A tyrosine sat on a loop of the target, a phosphoesterase from Coprobacillaceae, at one end of a site that ran across a strand edge to a loop bearing aspartates. A script made swaps in an 81-residue minibinder against this site, always working from the best design so far. Nobody measured binding here: every structure and outcome came from computational prediction.

Target: MSQILIISDSHYLRKNELHQFFKQFPHCSTIIHCGDIYPGYQPDEFDNFYICKGNNDYVNLPRILSFTIDHVRFTITHGHIKNYAYQPDSLLELLNDYPADVICFGHTHIPYFQKTKDCIIINPGSLALGRSYPRQNTYALFDTETKDIHFYDMKTKDEIILENRQL

Starting binder: MSFEEKLEQFEKTLLALKNVPEDIEIVVKENSKGRLKLFATLKDGSIVQSAAMKGKNPKPKIIKAKSVEEGIEEIRKKYGQ

A model of the two together, with the target as the first chain:
Amino acid sequence: MSQILIISDSHYLRKNELHQFFKQFPHCSTIIHCGDIYPGYQPDEFDNFYICKGNNDYVNLPRILSFTIDHVRFTITHGHIKNYAYQPDSLLELLNDYPADVICFGHTHIPYFQKTKDCIIINPGSLALGRSYPRQNTYALFDTETKDIHFYDMKTKDEIILENRQL
Amino acid sequence: MSFEEKLEQFEKTLLALKNVPEDIEIVVKENSKGRLKLFATLKDGSIVQSAAMKGKNPKPKIIKAKSVEEGIEEIRKKYGQ
């Protein structure tokens, strides 16, 4: 399986709603969630699920999480700490302690894409409470073989084209 | 991916990071589907997580070892196919 579903800030979308959404991606066995999940989420609720702690999460979740999938190194953080989410270039400093090919973050509810020589920085936007202009709820699909990232509108499922370094 | 491939990726991730404790503690958890997940806490409180793995007799445990390699070998022996 070469595709990863990347989501964040799903807020009021409850367990059953997320399960139904995940079923639309039968070839994505791996899901990354950059924080702010439904109240009452229990660790290990979903298989092959990587989640970091958002500013609205009360469950004991990691603030920074590192892992490798198909030889691609990930580091994820919600980005509310140290104001990373509003200064995404500063996320590159994480590479000093957490070498990674891809950094994923959340918090802003706005999709973001930056490809540098050293890594790819991604915010999938909010699955539920988008704040982009125009406002869109979004998710992303990442291909571990090509390292391509594609962003989608949650409502229409149409691809959203982001230029490198969207704000 | 097999149990061994996922375990090796977890080991490689740990060996590439700074701030890994000299005496490592690897928490083994079982998810709701009976698969193993591994978690290691770094000196600064950040976490490394493995992919979910199908191991034999997956009981939760805390593995304490003198090195990453030693901890991984203990996991391989206890949970490996």

That tyrosine, Tyr98, met the binder's Leu17, Asp44 and Ser46. The binder's third strand paired with the backbone of target Ile64 and Ser66, while its Asn31 and Arg35 reached target Asp47.

## Step 1: Lys29 and Lys37

The first swaps were Lys29 to Gly and Lys37 to Met. Lys29, in the binder's first strand, had no lasting target contact; Lys37, in the second, hydrogen-bonded to the backbone of target Phe46.

Predicted binding was far weaker, with no reliable placement of the binder, so the starting design stayed. Methionine cannot donate that hydrogen bond, and glycine may have loosened its strand.

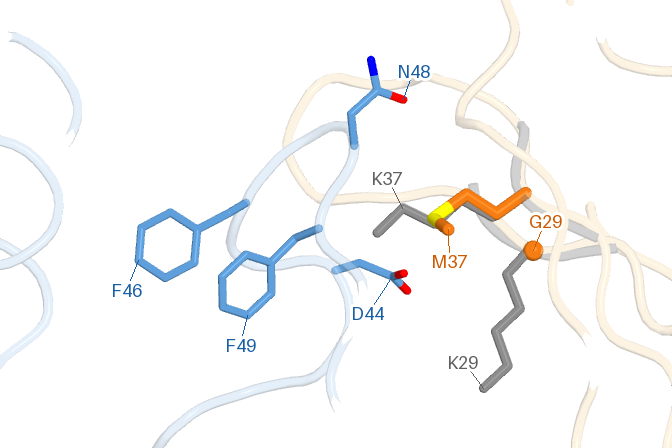
Lys37 to Met and Lys29 to Gly, laid onto the earlier pose near target Asp44 and Phe46, with old side chains gray, new ones orange and target residues blue. Here and below, any dashes link polar atoms that lie close in one sampled model; a bond that most other predictions lack is treated as absent in the text.

## Step 2: Ser32, Phe39 and Ile62

Next came Ser32 to Ala, Phe39 to Leu and Ile62 to Thr. The loop serine grazed target Asp44, while the other two, in the second and fourth strands, made no steady contact.

The modelled interaction got stronger, and all three swaps were carried forward. Their own contacts were unchanged. Elsewhere, binder Lys29 gained a salt bridge to target Asp44, and Lys37 lost its bond to target Phe46. The benefit may have been indirect, and no single swap could claim it.

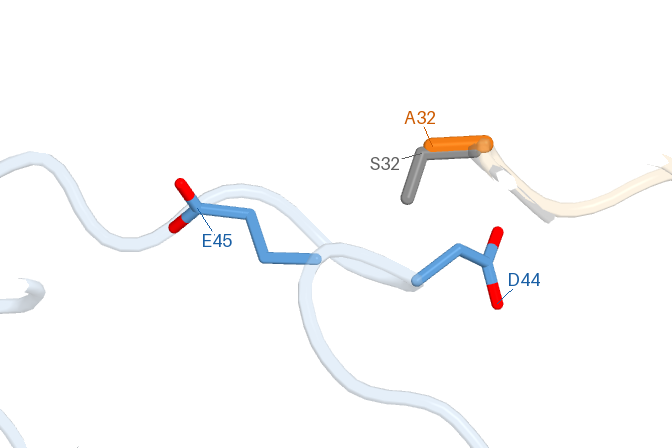
Ser32 to Ala beside target Asp44 and Glu45.

## Step 3: Lys18, Lys33 and Ala51

Three loop residues changed: Lys18 to Asn, Lys33 to Arg and Ala51 to Leu. On the target, Lys18 had brushed Asn96 and Asp97, Lys33 had rested against Asp47, and Ala51 had skimmed Asn48 and Tyr50.

Predicted binding weakened, and the swaps were dropped. Asn18 grazed target Pro99, Arg33 lay against Glu45, and Leu51 pressed on Asn48, Phe49 and Tyr50. The binder shifted, gaining contacts near its N-terminus but losing polar links to target Asp44, Asp47 and Thr68, apparently a poor exchange.

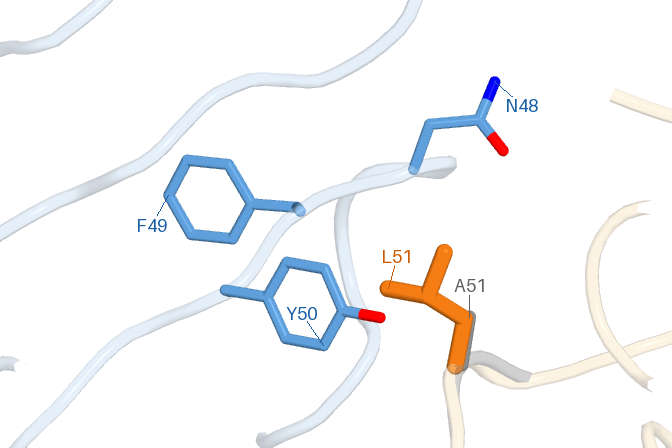
Ala51 to Leu by target Asn48, Phe49 and Tyr50, with the old binder laid onto the new pose.

## Step 4: Lys29, Arg35 and Leu42

This step combined Lys29 to Thr, Arg35 to Glu and Leu42 to Met, all in strands. Lys29 and Arg35 had formed salt bridges with target Asp44 and Asp47 respectively; Leu42 had just reached target Tyr98.

The result was a weaker modelled interaction. Both bridges vanished, Met42 found no steady partner, and the binder moved, shedding hydrogen bonds to target Asp47, Asn48 and Tyr98. Removing positive charge and adding negative charge beside an acidic loop was a plausible cause.

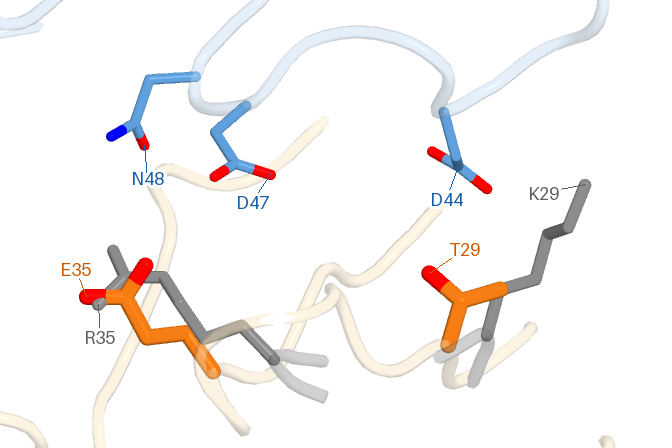
Arg35 to Glu and Lys29 to Thr near target Asp44, Asp47 and Asn48.

## Step 5: Gln9, Asn31 and Leu42

The swaps were Gln9 to Met, Asn31 to Asp and Leu42 to Ser. Gln9, in the first helix, had lightly touched target Thr68 through His71. Asn31 had hydrogen-bonded to target Asp47, and Leu42 had grazed Tyr98.

Predicted binding became much weaker, and no dependable complex emerged. Asp31 may have been repelled by target Asp47, though the other swaps could have contributed.

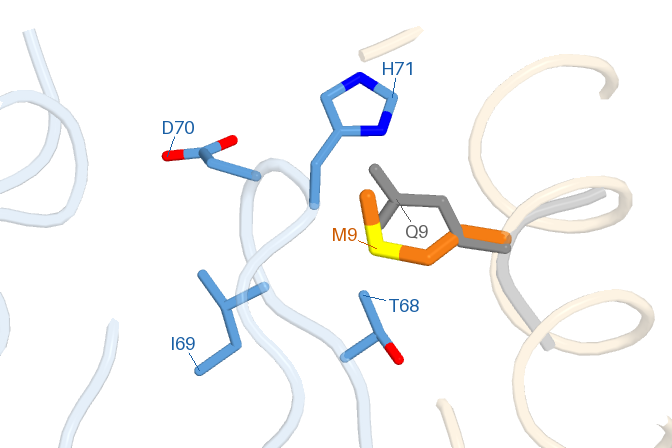
Gln9 to Met, laid onto the earlier pose beside target Thr68 through His71.

## Step 6: Lys18 and Ser46

Here Lys18 to Tyr accompanied Ser46 to Leu. Lys18 had brushed target Asn96 and Asp97; Ser46, in the third strand, had nestled against target Ile64 and Tyr98, hydrogen-bonding to the latter.

The modelled interaction weakened sharply, leaving the binder's position uncertain. Leucine lacks a hydroxyl and may have been too bulky beside the paired strands, although its effect was not separated from that of Tyr18.

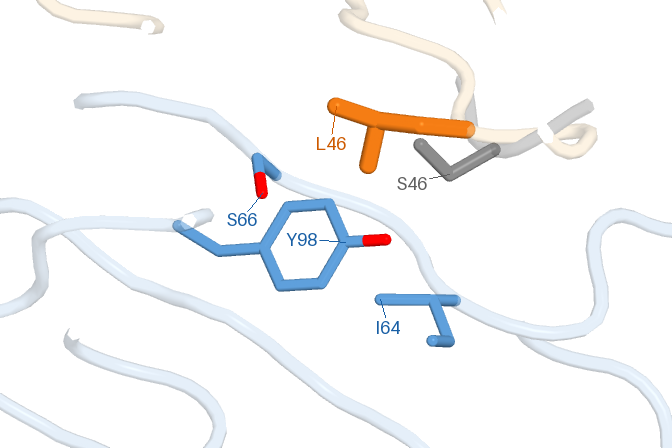
Ser46 to Leu among target Ile64, Ser66 and Tyr98.

## Step 7: Lys33 and Arg35

Lys33 to Ile and Arg35 to Lys altered neighbors of target Asp47. Lys33 had leaned on it, and Arg35 had paired with its charge.

Predicted binding came out weaker. Yet Ile33 still leaned on that aspartate and Lys35 kept the salt bridge, so the contacts did not explain the loss.

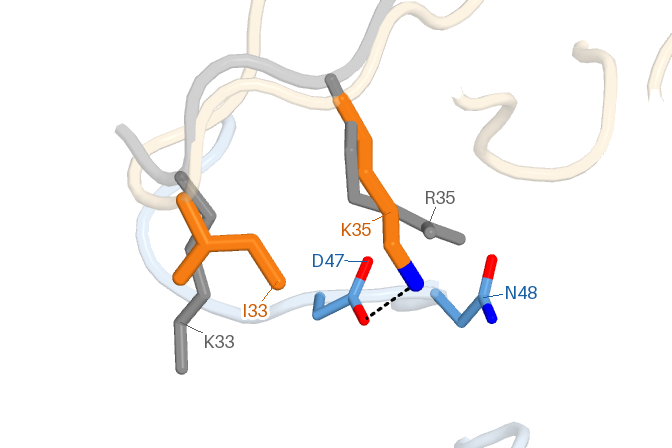
Arg35 to Lys and Lys33 to Ile beside target Asp47 and Asn48.

## Step 8: Gln49 and Ala51

Then came Gln49 to Trp and Ala51 to Val. Gln49, in the third strand, had hydrogen-bonded to the backbone of target Phe49, lain against Tyr50 and paired backbones with Ser66. Ala51 had skimmed target Asn48 and Tyr50.

A far weaker modelled interaction followed, without a trustworthy pose. Tryptophan probably could not fit where glutamine did or reproduce its side-chain bond, but valine may have shared the blame.

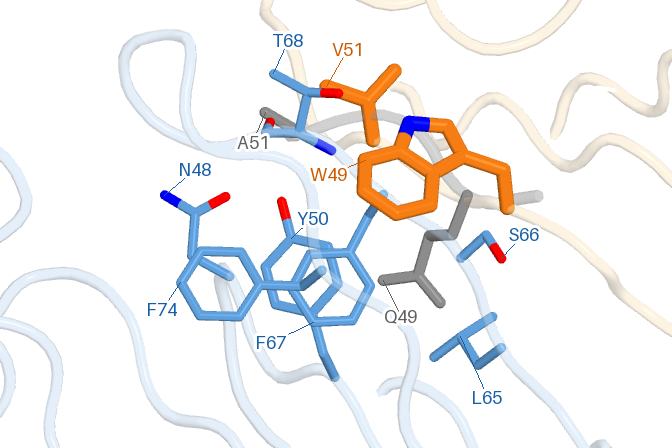
Gln49 to Trp and Ala51 to Val, laid onto the earlier pose near target Asn48, Tyr50 and Ser66.

## Step 9: Gln9, Ala16 and Lys37

This step made Gln9 to Val, Ala16 to Leu and Lys37 to Arg. The two helix residues had lightly touched the target, Gln9 around Thr68 and Ala16 at Pro99. Lys37 by now had a salt bridge to target Asp44.

Predicted binding was weaker. Val9 settled on target Thr68, Leu16 grazed Arg73 and Pro99, and Arg37 kept the bridge while bonding to the backbone of Phe46. However, the binder shifted and its Ala52 lost a backbone hydrogen bond to target Asn48, which perhaps outweighed those additions.

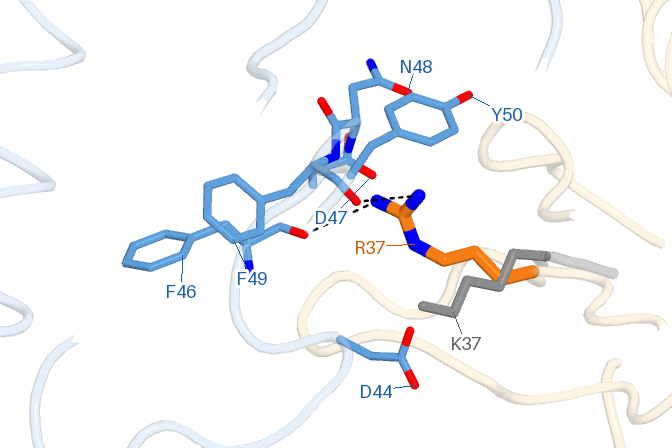
Lys37 to Arg near target Asp44, Phe46 and Asn48.

## Step 10: Leu17 and Ser50

Two loop swaps followed, Leu17 to Ala and Ser50 to Thr. Leu17 had rested on target Tyr98, and Ser50 had only just met target Tyr50.

The modelled interaction got much weaker, and the binder could not be placed with confidence. Alanine may have been too short to reach Tyr98, or threonine's branch may have disturbed the loop after the third strand.

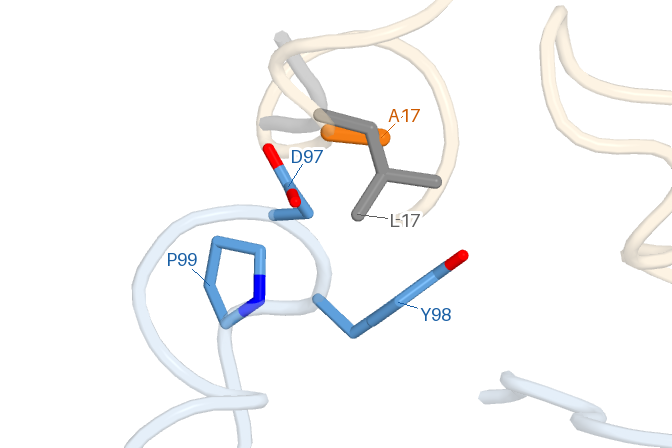
Leu17 to Ala beside target Asp97, Tyr98 and Pro99.

## Step 11: Gln9 and Leu17

The design from step 2 next received Gln9 to Ala and Leu17 to Gln. Gln9 had skimmed target Thr68 through His71, and Leu17 had lain against target Tyr98.

Predicted binding was far stronger, making this the best design so far. Ala9 had no steady contact, while Gln17 lightly touched target Ser66 and Asp97 through Pro99. Binder Lys18 now lay against target Asp97 and paired backbones with it, although Ser46 lost its hydrogen bond to Tyr98. Glutamine may have kept a reach that alanine lacked at position 17 while letting the two loops meet, but neither swap was tested alone.

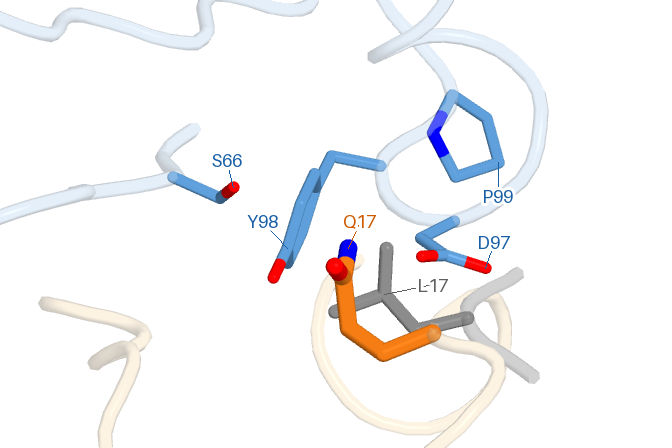
Leu17 to Gln with target Ser66, Asp97, Tyr98 and Pro99.

## Step 12: Ala16 and Ala32

Ala16 to Ser and Ala32 to Ser each added a hydroxyl. The alanines had grazed target Pro99 and Asp44 respectively.

The modelled interaction was about the same, and neither swap was kept. Ser16 still grazed Pro99 and Ser32 had no lasting contact, suggesting that neither hydroxyl found a useful partner.

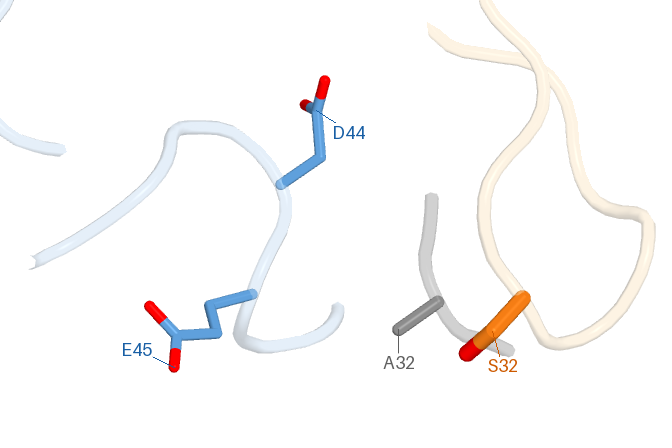
Ala32 to Ser near target Asp44 and Glu45.

## Step 13: Asn31, Lys37 and Asp44

The binder's swaps were Asn31 to Asp, Lys37 to Asp and Asp44 to Asn. Asn31 had hydrogen-bonded to target Asp47, and Lys37 had bridged to target Asp44. The binder's own Asp44, in a loop, had bonded to target Tyr98 while lying near the like charge of Asp97.

Predicted binding weakened greatly, and no credible pose remained. Any relief near Asp97 was probably overwhelmed by the new aspartates facing the target's acidic loop.

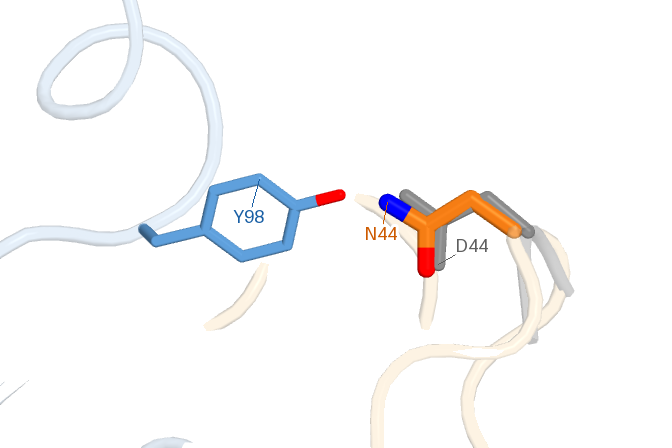
Binder Asp44 to Asn, laid onto the earlier pose beside target Tyr98.

## Step 14: Ala32 and Met53

Ala32 to Ser came up again, now with Met53 to Ile. Ala32 had brushed target Asp44; Met53, also in a loop, had no steady contact.

The modelled interaction grew stronger, and both swaps were kept. Ser32 hydrogen-bonded to target Asp47 through backbone and side chain, while Asn31 traded its bond there for simple contact and Arg35 lost its bridge. Binder Gln17 settled on target Tyr98, and the backbone of Ser50 bonded to target Tyr50 as Ala52 lost its bond to Asn48. Ile53 had no lasting partner. Since Ser32 had made no such bonds in step 12 or at the start, its role seemed to depend on the surrounding sequence.

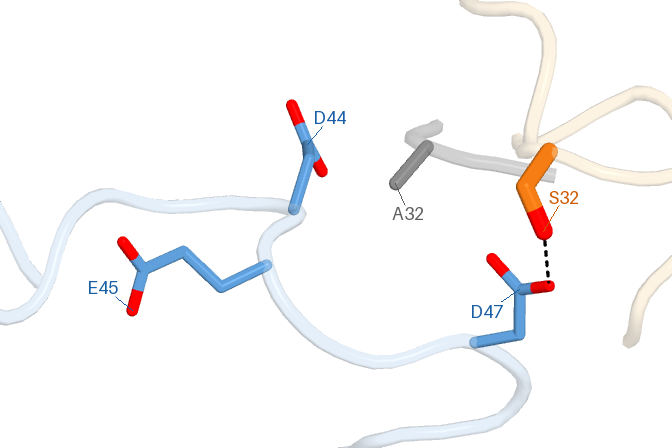
Ala32 to Ser with target Asp44, Glu45 and Asp47.

## Step 15: Ala16 and Gln49

Ala16 to Lys was paired with Gln49 to Trp. Ala16 had skimmed target Asp97 and Pro99, and Gln49 still held target Phe49, Tyr50 and Ser66.

Predicted binding was much weaker, with no convincing placement, and the swaps were discarded. Both variants carrying Trp49 had fared this way, which pointed to the bulky ring without isolating it.

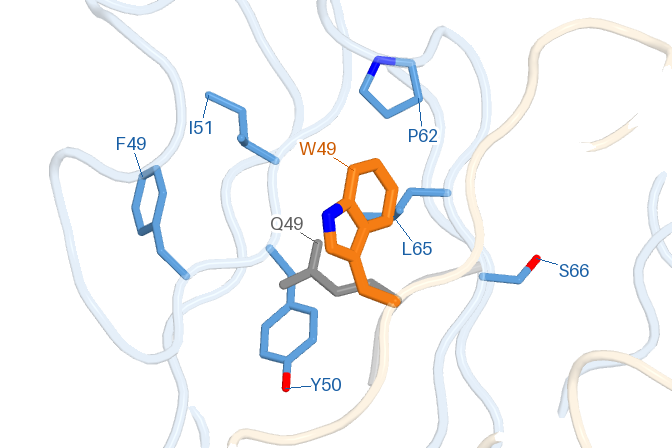
Gln49 to Trp, laid onto the earlier pose near target Phe49, Tyr50, Leu65 and Ser66.

## What the predictions favored

The best design came from step 14, with far stronger predicted binding than the start. It carried Gln9 to Ala, Leu17 to Gln, Phe39 to Leu, Met53 to Ile and Ile62 to Thr, position 32 having returned to serine.

Final binder: MSFEEKLEAFEKTLLAQKNVPEDIEIVVKENSKGRLKLLATLKDGSIVQSAAIKGKNPKPKTIKAKSVEEGIEEIRKKYGQ

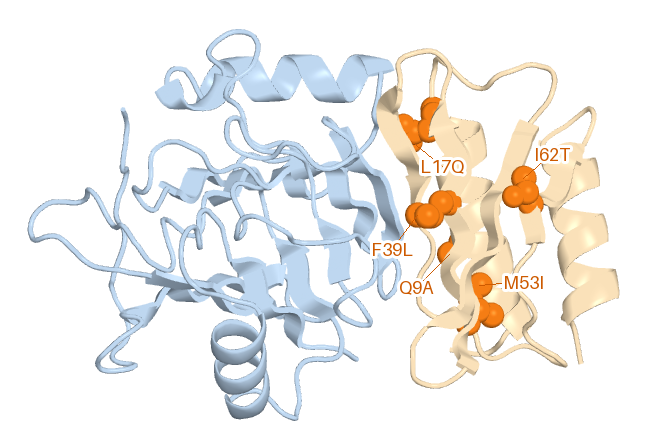
The final complex, with the target pale blue, the binder pale orange and side chains that differ from the start as orange spheres.

The predictions favored a binder strand paired with target Ile64 and Ser66, carrying a small Ser46, a hydrophobic Ile47 against target Pro62 and Leu65, and a slender, polar Gln49. Beside it, the binder's small Ala9 and hydrogen-bonding Thr13 met target Thr68. At target Tyr98 they favored the reach of Gln17 and a hydrogen bond from binder Asp44, with Lys18 holding target Asp97 by backbone and charge. At the acidic loop they favored positive Lys29 and Lys37 facing target Asp44, and neutral, polar Asn31 and Ser32 facing target Asp47.

Because swaps always came in groups, the warnings remained inferences: the predictions went against bulk at binder positions 46 and 49, a very short side chain at 17, and negative charge at 31, 35 or 37.